Biochemist: The target is a Lar family restriction alleviation protein from Lachnospiraceae, possibly just one domain. What is the site like?

Structural biologist: It spans strands and loops, mixing hydrophobic and charged side chains. Every structure here is modeled, so each binding effect is a prediction, not a measurement.

Biochemist: The target reads: MSEIKLKPCPFCGGKAKLIQIDKGPFAVVICKVCETQSNVFLKAEDAEVAWNRRNVDEQNKEVPLH

The starting antibody Fv, with heavy (HC) and light (LC) chains each numbered sequentially, is: VH: QVQLVQSGAEVKKPGSSVKVSCKASGGTLSKSTVSWVRQAPGQGLEWMGWINFYDGKINYAQKFQGRVIITADESSNTAYMELNSLKSEDTAVYYCAKGRDYNPYNSGTHYNQYFLIWGQGTMVTVSS VL: DIVLTQTPLSLPVSLGDQASISCRSSQSLLEELLFLSIHWYLQKPGQSPKLLIYKLAFQASGVPDRFSGSGSGTDFTLKISRVEAEDLGVYFCSQVNENGQITFGAGTKLELK

A model of the two together, with the target as the first chain:
């Protein structure tokens, strides 16, 4: 069994959810509280792995609004 | 729990203007957007524009550009929408709606614009 | 502007039925992840609209798990696994384009047979 469990959001600690379009190549993980998101990936597993990676997450902060 | 309370119903003549207020209680608008959406009787929803209380930026729907003025008074926690040159087809319920609070870790994206909390609506009737 | 076409416009159901409401965009929403701009609202009779589903598939606070959202680049679906009386009303989808312009579908009325 190789199911990847999502860690809490690295910015707010909230729960996250995987979003994938139907039978398509776009998968992304999004925090349900602050809406921080991973990059987009072809495979759900890759989005989940990227979300769980912690050693570089602070360097990938979103660009400030304006 | 933020609540949005709008000003009362108005009856207007063609060619005049209306200004609807939207005051928040139980929280602040200072970190959020406020949108204005109208609904003609028996019809669907039509977005008119929004104002971002955090930075003062405004985005108007193309249809209303030049006729609508959206403003904010942060000190009174109130947004306003003024619609000019009223016509009978402007008869509608006008809603204000609050978006999510600004978050520095997830800001500046288009898909973060959704209507989390809605006011009770203000009926504006335009008739001669 | 992106046009959202909802089908059906009226959906008669019996309580306990599964219901499915479609929202189709006039152009693909894959670019810039615009499919995350698909949001769903419920307007019950005599009430203001209320947020139901945001960013394609997230239930808003207090929304039961029987509501789910999904979609592709152009075809988006709201499903209700077991319709309850409190679910009756008009459902609207919405989207935000790359210029921040917002449009709504025309609505789908969920009503008893």
């Amino acid at each position: 069994m190789s199911e990847i469990k999502l860690k809490p959001c690295p910015f707010c600690g909230g729960k996250a959810k995987l979003i994938q379009i139907d039978k398509g190549p776009f998968a992304v993980v999004i925090c349900k509280v602050c809406e921080t998101q991973s990059n987009v990936f072809l495979k759900a597993e890759d989005a989940e792995v990227a979300w769980n990676r912690r050693n570089v997450d602070e360097q990938n902060k979103e660009v400030p609004l304006h | 729990q933020v609540q949005l309370v709008q000003s009362g119903a108005e009856v207007k003549k063609p060619g005049s203007s209306v200004k609807v207020s939207c005051k928040a209680s139980g929280g602040t608008l200072s970190k959020s957007t406020v949108s204005w959406v109208r609904q003609a009787p028996g019809q669907g929803l039509e977005w008119m524009g929004w104002i971002n209380f955090y930075d003062g930026k405004i985005n108007y729907a193309q249809k209303f550009q030049g006729r609508v003025i959206i403003t904010a008074d942060e000190s009174s926690n109130t947004a306003y929408m003024e619609l000019n040159s009223l016509k009978s087809e402007d008869t509608a319920v006008y809603y204000c709606a609050k978006g999510r609070d600004y978050n520095p870790y997830n800001s500046g994206t288009h898909y973060n614009q959704y209507f989390l909390i809605w006011g009770q609506g203000t009926m504006v009737t335009v008739s001669s | 502007d992106i046009v959202l076409t909802q089908t059906p416009l009226s959906l008669p159901v019996s309580l306990g039925d599964q219901a499915s409401i479609s929202c189709r965009s006039s152009q693909s929403l894959l670019e810039e992840l615009l499919f995350l701009s698909i949001h769903w609202y419920l307007q019950k009779p005599g009430q203001s609209p209320k947020l139901l589903i945001y960013k394609l598939a997230f239930q808003a606070s207090g929304v039961p798990d029987r509501f789910s959202g999904s979609g592709s680049g152009t075809d988006f679906t709201l499903k209700i696994s077991r319709v309850e009386a409190e679910d009756l009303g008009v459902y609207f989808c919405s989207q935000v384009n790359e210029n921040g312009q917002i449009t709504f579908g025309a609505g789908t009325k969920l009503e008893l047979k």

What does HC G108N with LC Q59E do?

Structural biologist: The start has no reliable pose, so the old contacts are unknown. Predicted binding is about the same. LC Glu59 forms a salt bridge with target Lys17, evidently not enough, and HC Asn108 finds no partner.

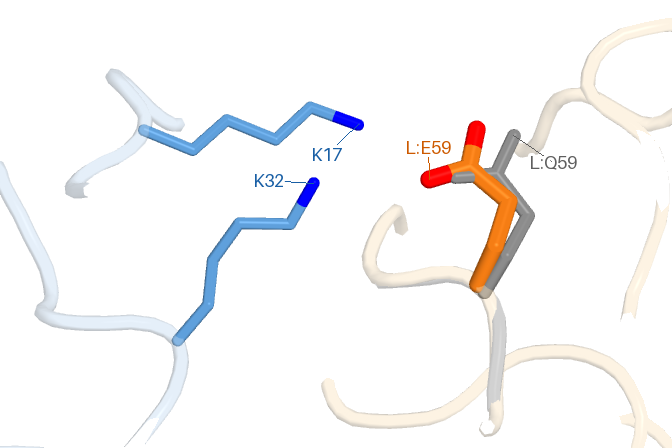
LC Q59E near target Lys17 and Lys32, with old side chains gray, new ones orange and target residues blue. Dashes in these pictures mark polar contacts in a single prediction; a bond that most other predictions lack is treated as absent in the text.

Biochemist: And LC F58M/Q59E, both in CDR-L2?

Structural biologist: Again the old contacts are unknown. The predicted gain is large, and this becomes the parent sequence. LC Glu59 pairs with target Lys17, while LC Met58 lies against target Lys17, Ile19, Ile30 and Lys32. Flexible methionine probably fits where a rigid ring cannot, though it may need the glutamate's help.

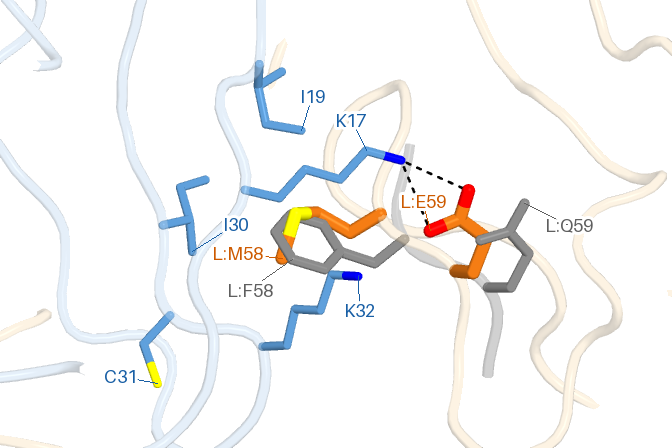
LC F58M/Q59E with target Lys17, Ile19, Ile30, Cys31 and Lys32.

Biochemist: What about HC N103G/Y105F with LC L36P?

Structural biologist: In CDR-H3, Asn103 grazes target Cys34 and Tyr105 rests on target Phe11; in CDR-L1, Leu36 meets target Val28. This mutant is predicted to bind far worse, with no dependable pose. Proline and glycine could disturb both loops, but no swap is isolated.

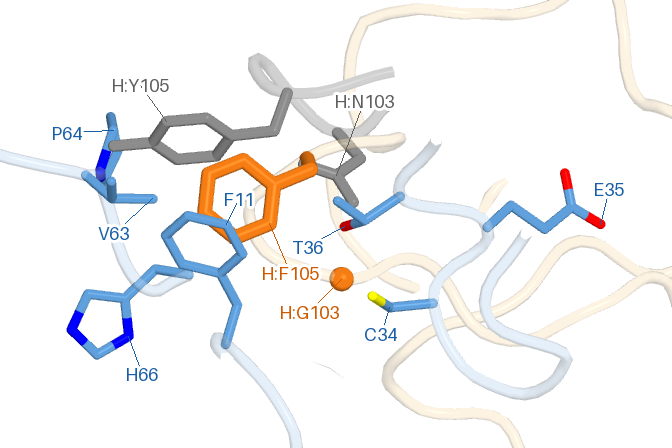
HC N103G/Y105F with target residues including Phe11, Cys34, Glu35 and Thr36.

Biochemist: HC S107T/G108N?

Structural biologist: Neither CDR-H3 residue has a lasting target contact. Predicted binding is essentially unchanged, so the parent sequence stays. HC Asn108 only brushes target Gln37, probably too lightly to matter.

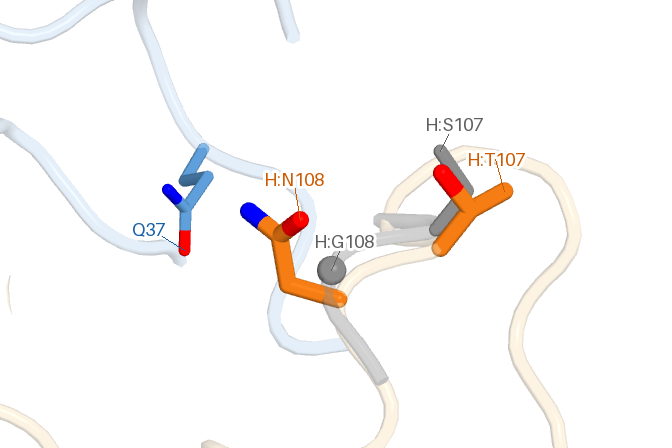
HC S107T/G108N near target Gln37.

Biochemist: How does LC L33G/E59W fare?

Structural biologist: LC Leu33 covers target Phe26 and Val40, and LC Glu59 holds its salt bridge. The result is a large predicted loss. Glycine and tryptophan scarcely reach target Val40 and Lys17, respectively, and HC Arg100 loses its hydrogen bond to the target Val33 backbone. Lost packing and charge pairing may both contribute.

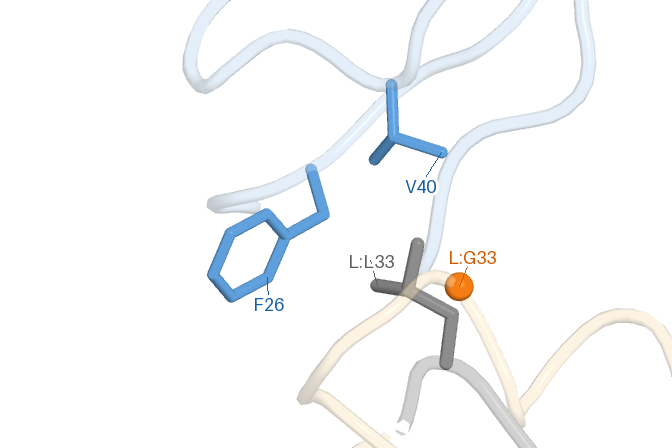
LC L33G with target Phe26 and Val40.

Biochemist: And HC R100K/P104T/N106P?

Structural biologist: HC Arg100 bonds to the target Val33 backbone and pairs with target Glu35. HC Asn106 also meets that glutamate, while HC Pro104 is free. Predicted binding is weaker. Lysine keeps arginine's contacts, threonine adds none, and the new proline leaves the target. Moving a proline may reshape CDR-H3.

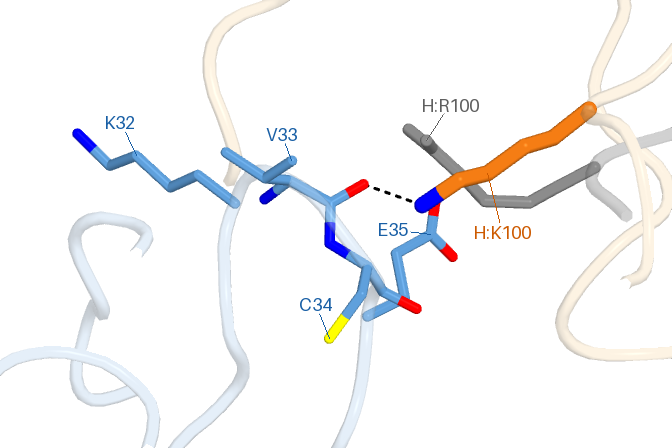
HC R100K with target Lys32, Val33, Cys34 and Glu35.

Biochemist: What of HC P104N/N106D with LC L33Y/L56F?

Structural biologist: Of the HC pair, only Asn106 touches the target, at Glu35. LC Leu33 covers target Phe26 and Val40, and LC Leu56 meets target Ile19. There is no clear predicted change. Tyrosine keeps its predecessor's partners and phenylalanine adds target Gln20 and Ile21, but HC Asp106 loses contact and the Val33 hydrogen bond goes. These effects may cancel.

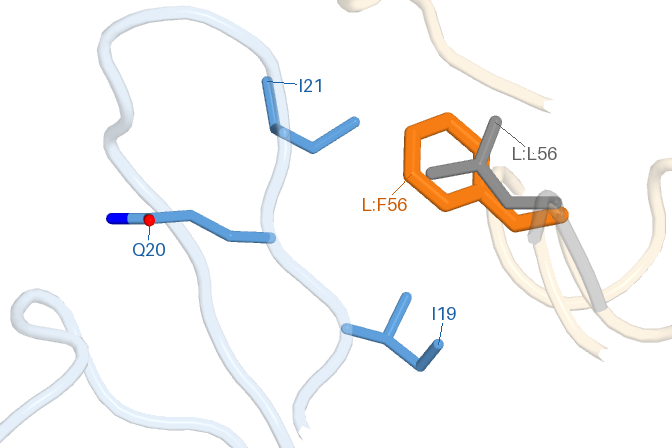
LC L56F with target Ile19, Gln20 and Ile21.

Biochemist: HC Y102E with LC L34G/E59Q?

Structural biologist: Only LC Glu59 holds the target, through Lys17. The mutant is predicted to bind worse. Neutral glutamine cannot keep the salt bridge, a plausible cause. Contacts also shift elsewhere, with LC Leu30 and Leu33 losing some hydrophobic packing.

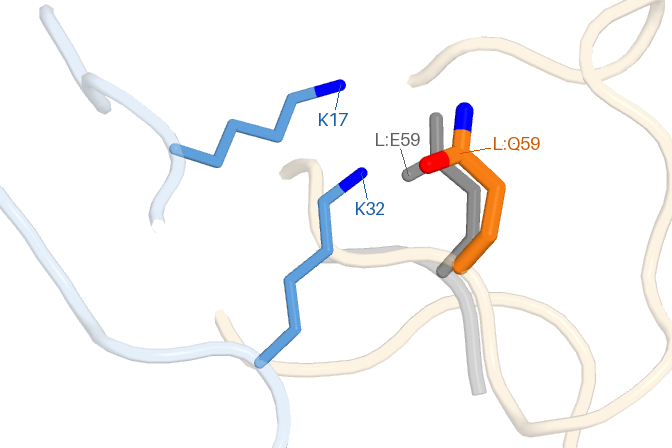
LC E59Q near target Lys17 and Lys32.

Biochemist: And HC N103S/N112S with LC L30F?

Structural biologist: HC Asn103 skims target Cys34, HC Asn112 is free, and LC Leu30 sits on target Ile21 and Phe26. This is a predicted loss. The new residues keep the same partners, and LC Gly71 gains a hydrogen bond to target Asp22. However, LC Leu33 leaves target Phe26, perhaps crowded by the new ring.

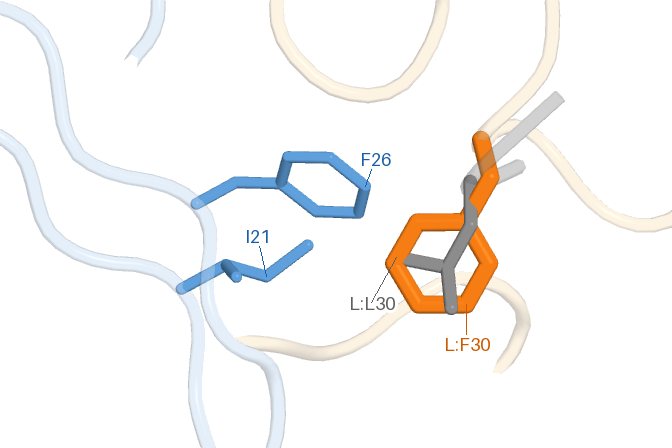
LC L30F with target Ile21 and Phe26.

Biochemist: What happens with HC Y105V and LC L36M?

Structural biologist: The old residues contact target Phe11 and Val28, respectively. Predicted binding weakens. Both contacts survive and valine adds target Thr36, so contacts alone don't explain it.

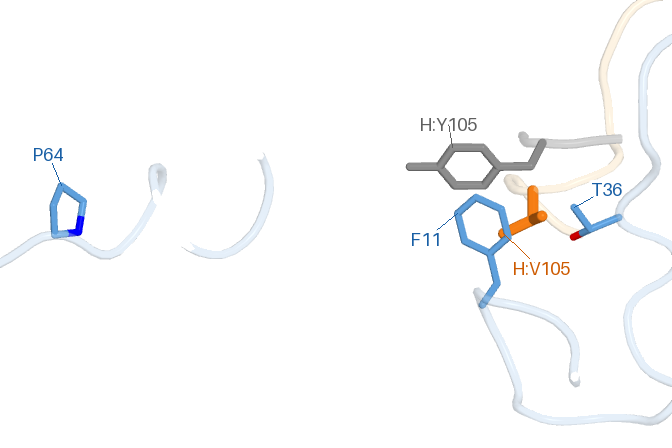
HC Y105V with target Phe11, Thr36 and Pro64.

Biochemist: HC N106G/S107T/G108N with LC E31H?

Structural biologist: Only HC Asn106 has a steady partner, target Glu35. The mutant is predicted to bind better and becomes the parent sequence. HC Thr107 and the HC Tyr105 backbone hydrogen-bond to target Gln37. In CDR-L1, His31 grazes target Phe26, and Glu32 and Phe35 gain packing as Leu30 and Leu33 lose some. Since S107T/G108N alone makes little difference, glycine may let CDR-H3 settle, though histidine could also contribute.

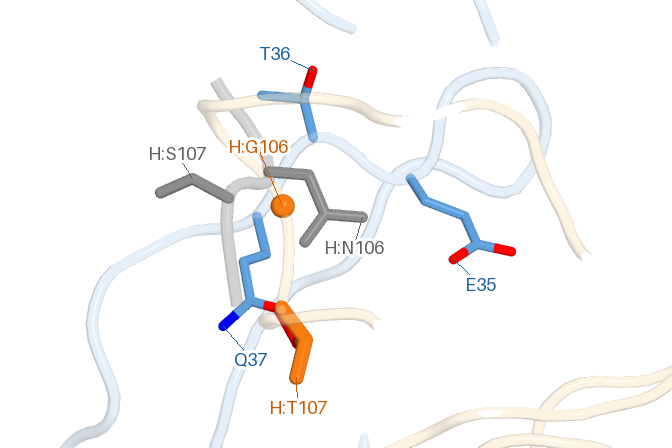
HC N106G/S107T with target Glu35, Thr36 and Gln37.

Biochemist: How about HC N112R/Y114V?

Structural biologist: HC Asn112 has no partner, while HC Tyr114 lies against target Glu35 and hydrogen-bonds to it. Predicted binding is weaker. Neither replacement holds the target, and valine's lack of reach and a hydroxyl is the likelier cause.

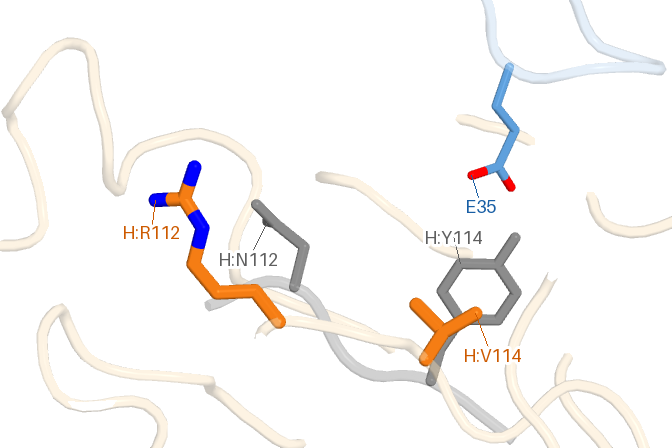
HC N112R/Y114V near target Glu35.

Biochemist: And HC Y105K/G106T/Y114N with LC E59D?

Structural biologist: HC Tyr105 contacts target Phe11, Thr36 and Gln37, HC Gly106 skims that loop, and HC Tyr114 bonds to target Glu35. LC Glu59 now bridges target Lys17 and Lys32. The mutant is predicted to bind worse. Aspartate keeps both bridges and threonine packs on the loop, but lysine leaves Phe11, asparagine leaves Glu35, and neighboring hydrogen bonds vanish. That points toward the HC swaps.

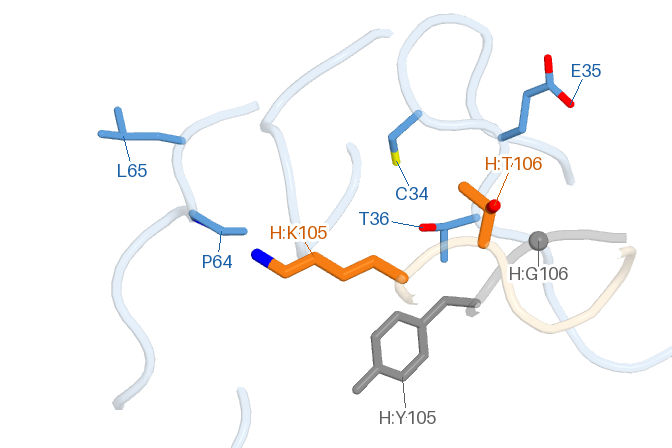
HC Y105K/G106T with target Cys34, Glu35, Thr36, Pro64 and Leu65, the old binder overlaid on the new pose.

Biochemist: LC E32R/E59Q?

Structural biologist: LC Glu32 rests on target Phe26, and LC Glu59 pairs with both target lysines. This gives a predicted loss. Neither new residue keeps contact, and LC Phe35 and Leu36 shed some packing. Making the binder more positive probably suits this lysine-bearing site poorly.

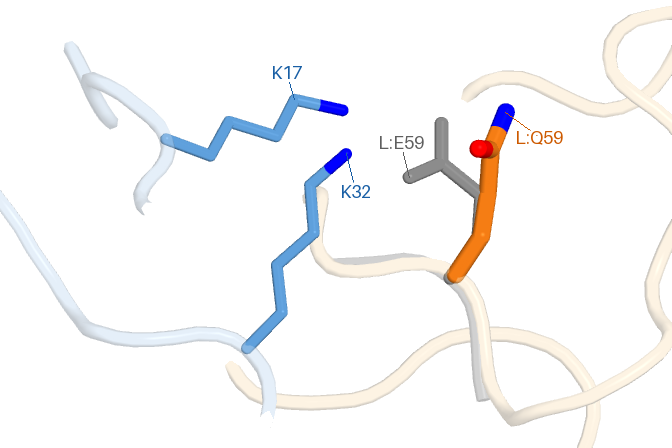
LC E59Q beside target Lys17 and Lys32.

Biochemist: What about HC N52D/Y102P/N112R?

Structural biologist: Asn52, in CDR-H2, and the two CDR-H3 residues all lack steady target contacts. Predicted binding is stronger, making this the parent sequence. The new residues don't engage the target either, but HC Tyr105 gains target Cys12 and Cys34, and HC Thr107 gains target Phe11, as their bonds to target Gln37 go. The effect seems indirect, perhaps through loop shape.

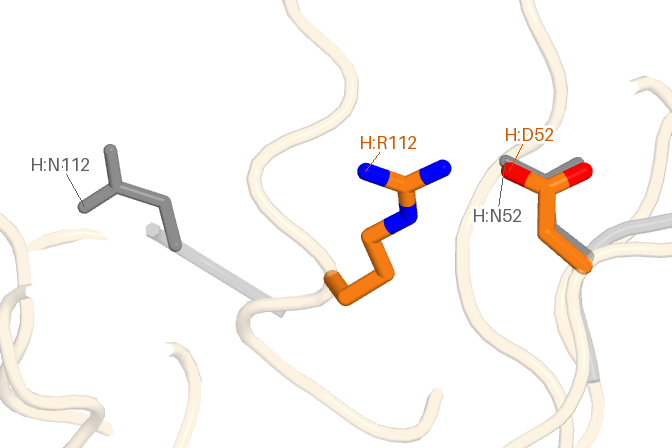
HC N52D/N112R, with no target residue close enough to draw.

Biochemist: And HC Y105R/Y114K with LC F35L?

Structural biologist: HC Tyr105 covers target Phe11, Cys12 and Cys34, and HC Tyr114 bonds to target Glu35. LC Phe35 spans target Ile21, Phe26, Val28 and Val40. Predicted binding is far weaker. Arginine keeps only Phe11, leucine loses both valines, and HC Thr107 lets go. Lysine's salt bridge to Glu35 apparently cannot offset removing three aromatic rings.

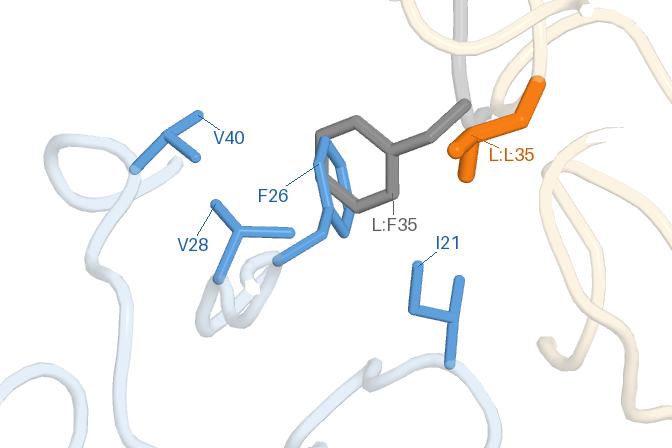
LC F35L with target Ile21, Phe26, Val28 and Val40.

Biochemist: Which design is best overall?

Structural biologist: The one carrying HC N52D/Y102P/N106G/S107T/G108N/N112R and LC E31H/F58M/Q59E. It is predicted to bind far better than the start, with moderate confidence in its interface.

Its sequence is: VH: QVQLVQSGAEVKKPGSSVKVSCKASGGTLSKSTVSWVRQAPGQGLEWMGWIDFYDGKINYAQKFQGRVIITADESSNTAYMELNSLKSEDTAVYYCAKGRDPNPYGTNTHYRQYFLIWGQGTMVTVSS VL: DIVLTQTPLSLPVSLGDQASISCRSSQSLLHELLFLSIHWYLQKPGQSPKLLIYKLAMEASGVPDRFSGSGSGTDFTLKISRVEAEDLGVYFCSQVNENGQITFGAGTKLELK

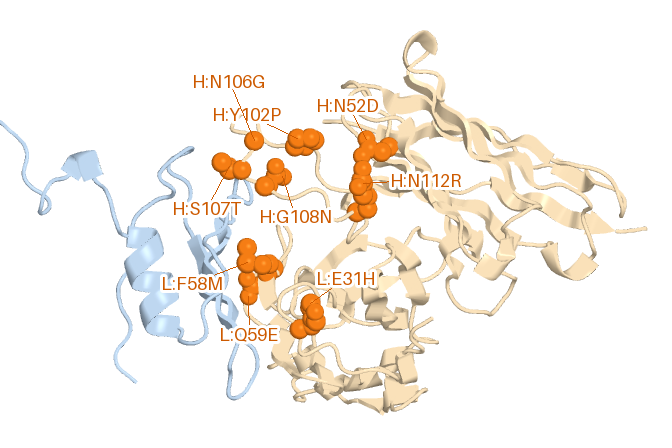
The final complex, with the target pale blue, the binder pale orange and side chains differing from the start as orange spheres.

Biochemist: So what does this target want?

Structural biologist: The predictions favor hydrophobic cover for its strands: flexible LC Met58 over Ile19 and Ile30, aromatic LC Phe35 over Ile21, Phe26 and Val28, and LC Leu36 and Leu56 alongside. An acid at LC position 59 suits target Lys17.

On the target's loops, they favor HC Tyr105 against Phe11, Cys12 and Cys34, with HC Thr107 bonding to Thr36. Target Glu35 takes positive partners, HC Arg100 and LC Lys55, plus a hydrogen bond from HC Tyr114.

They disfavor replacing those aromatics, removing the acid, or putting proline at LC position 36 or HC position 106, although these lessons all come from combined swaps.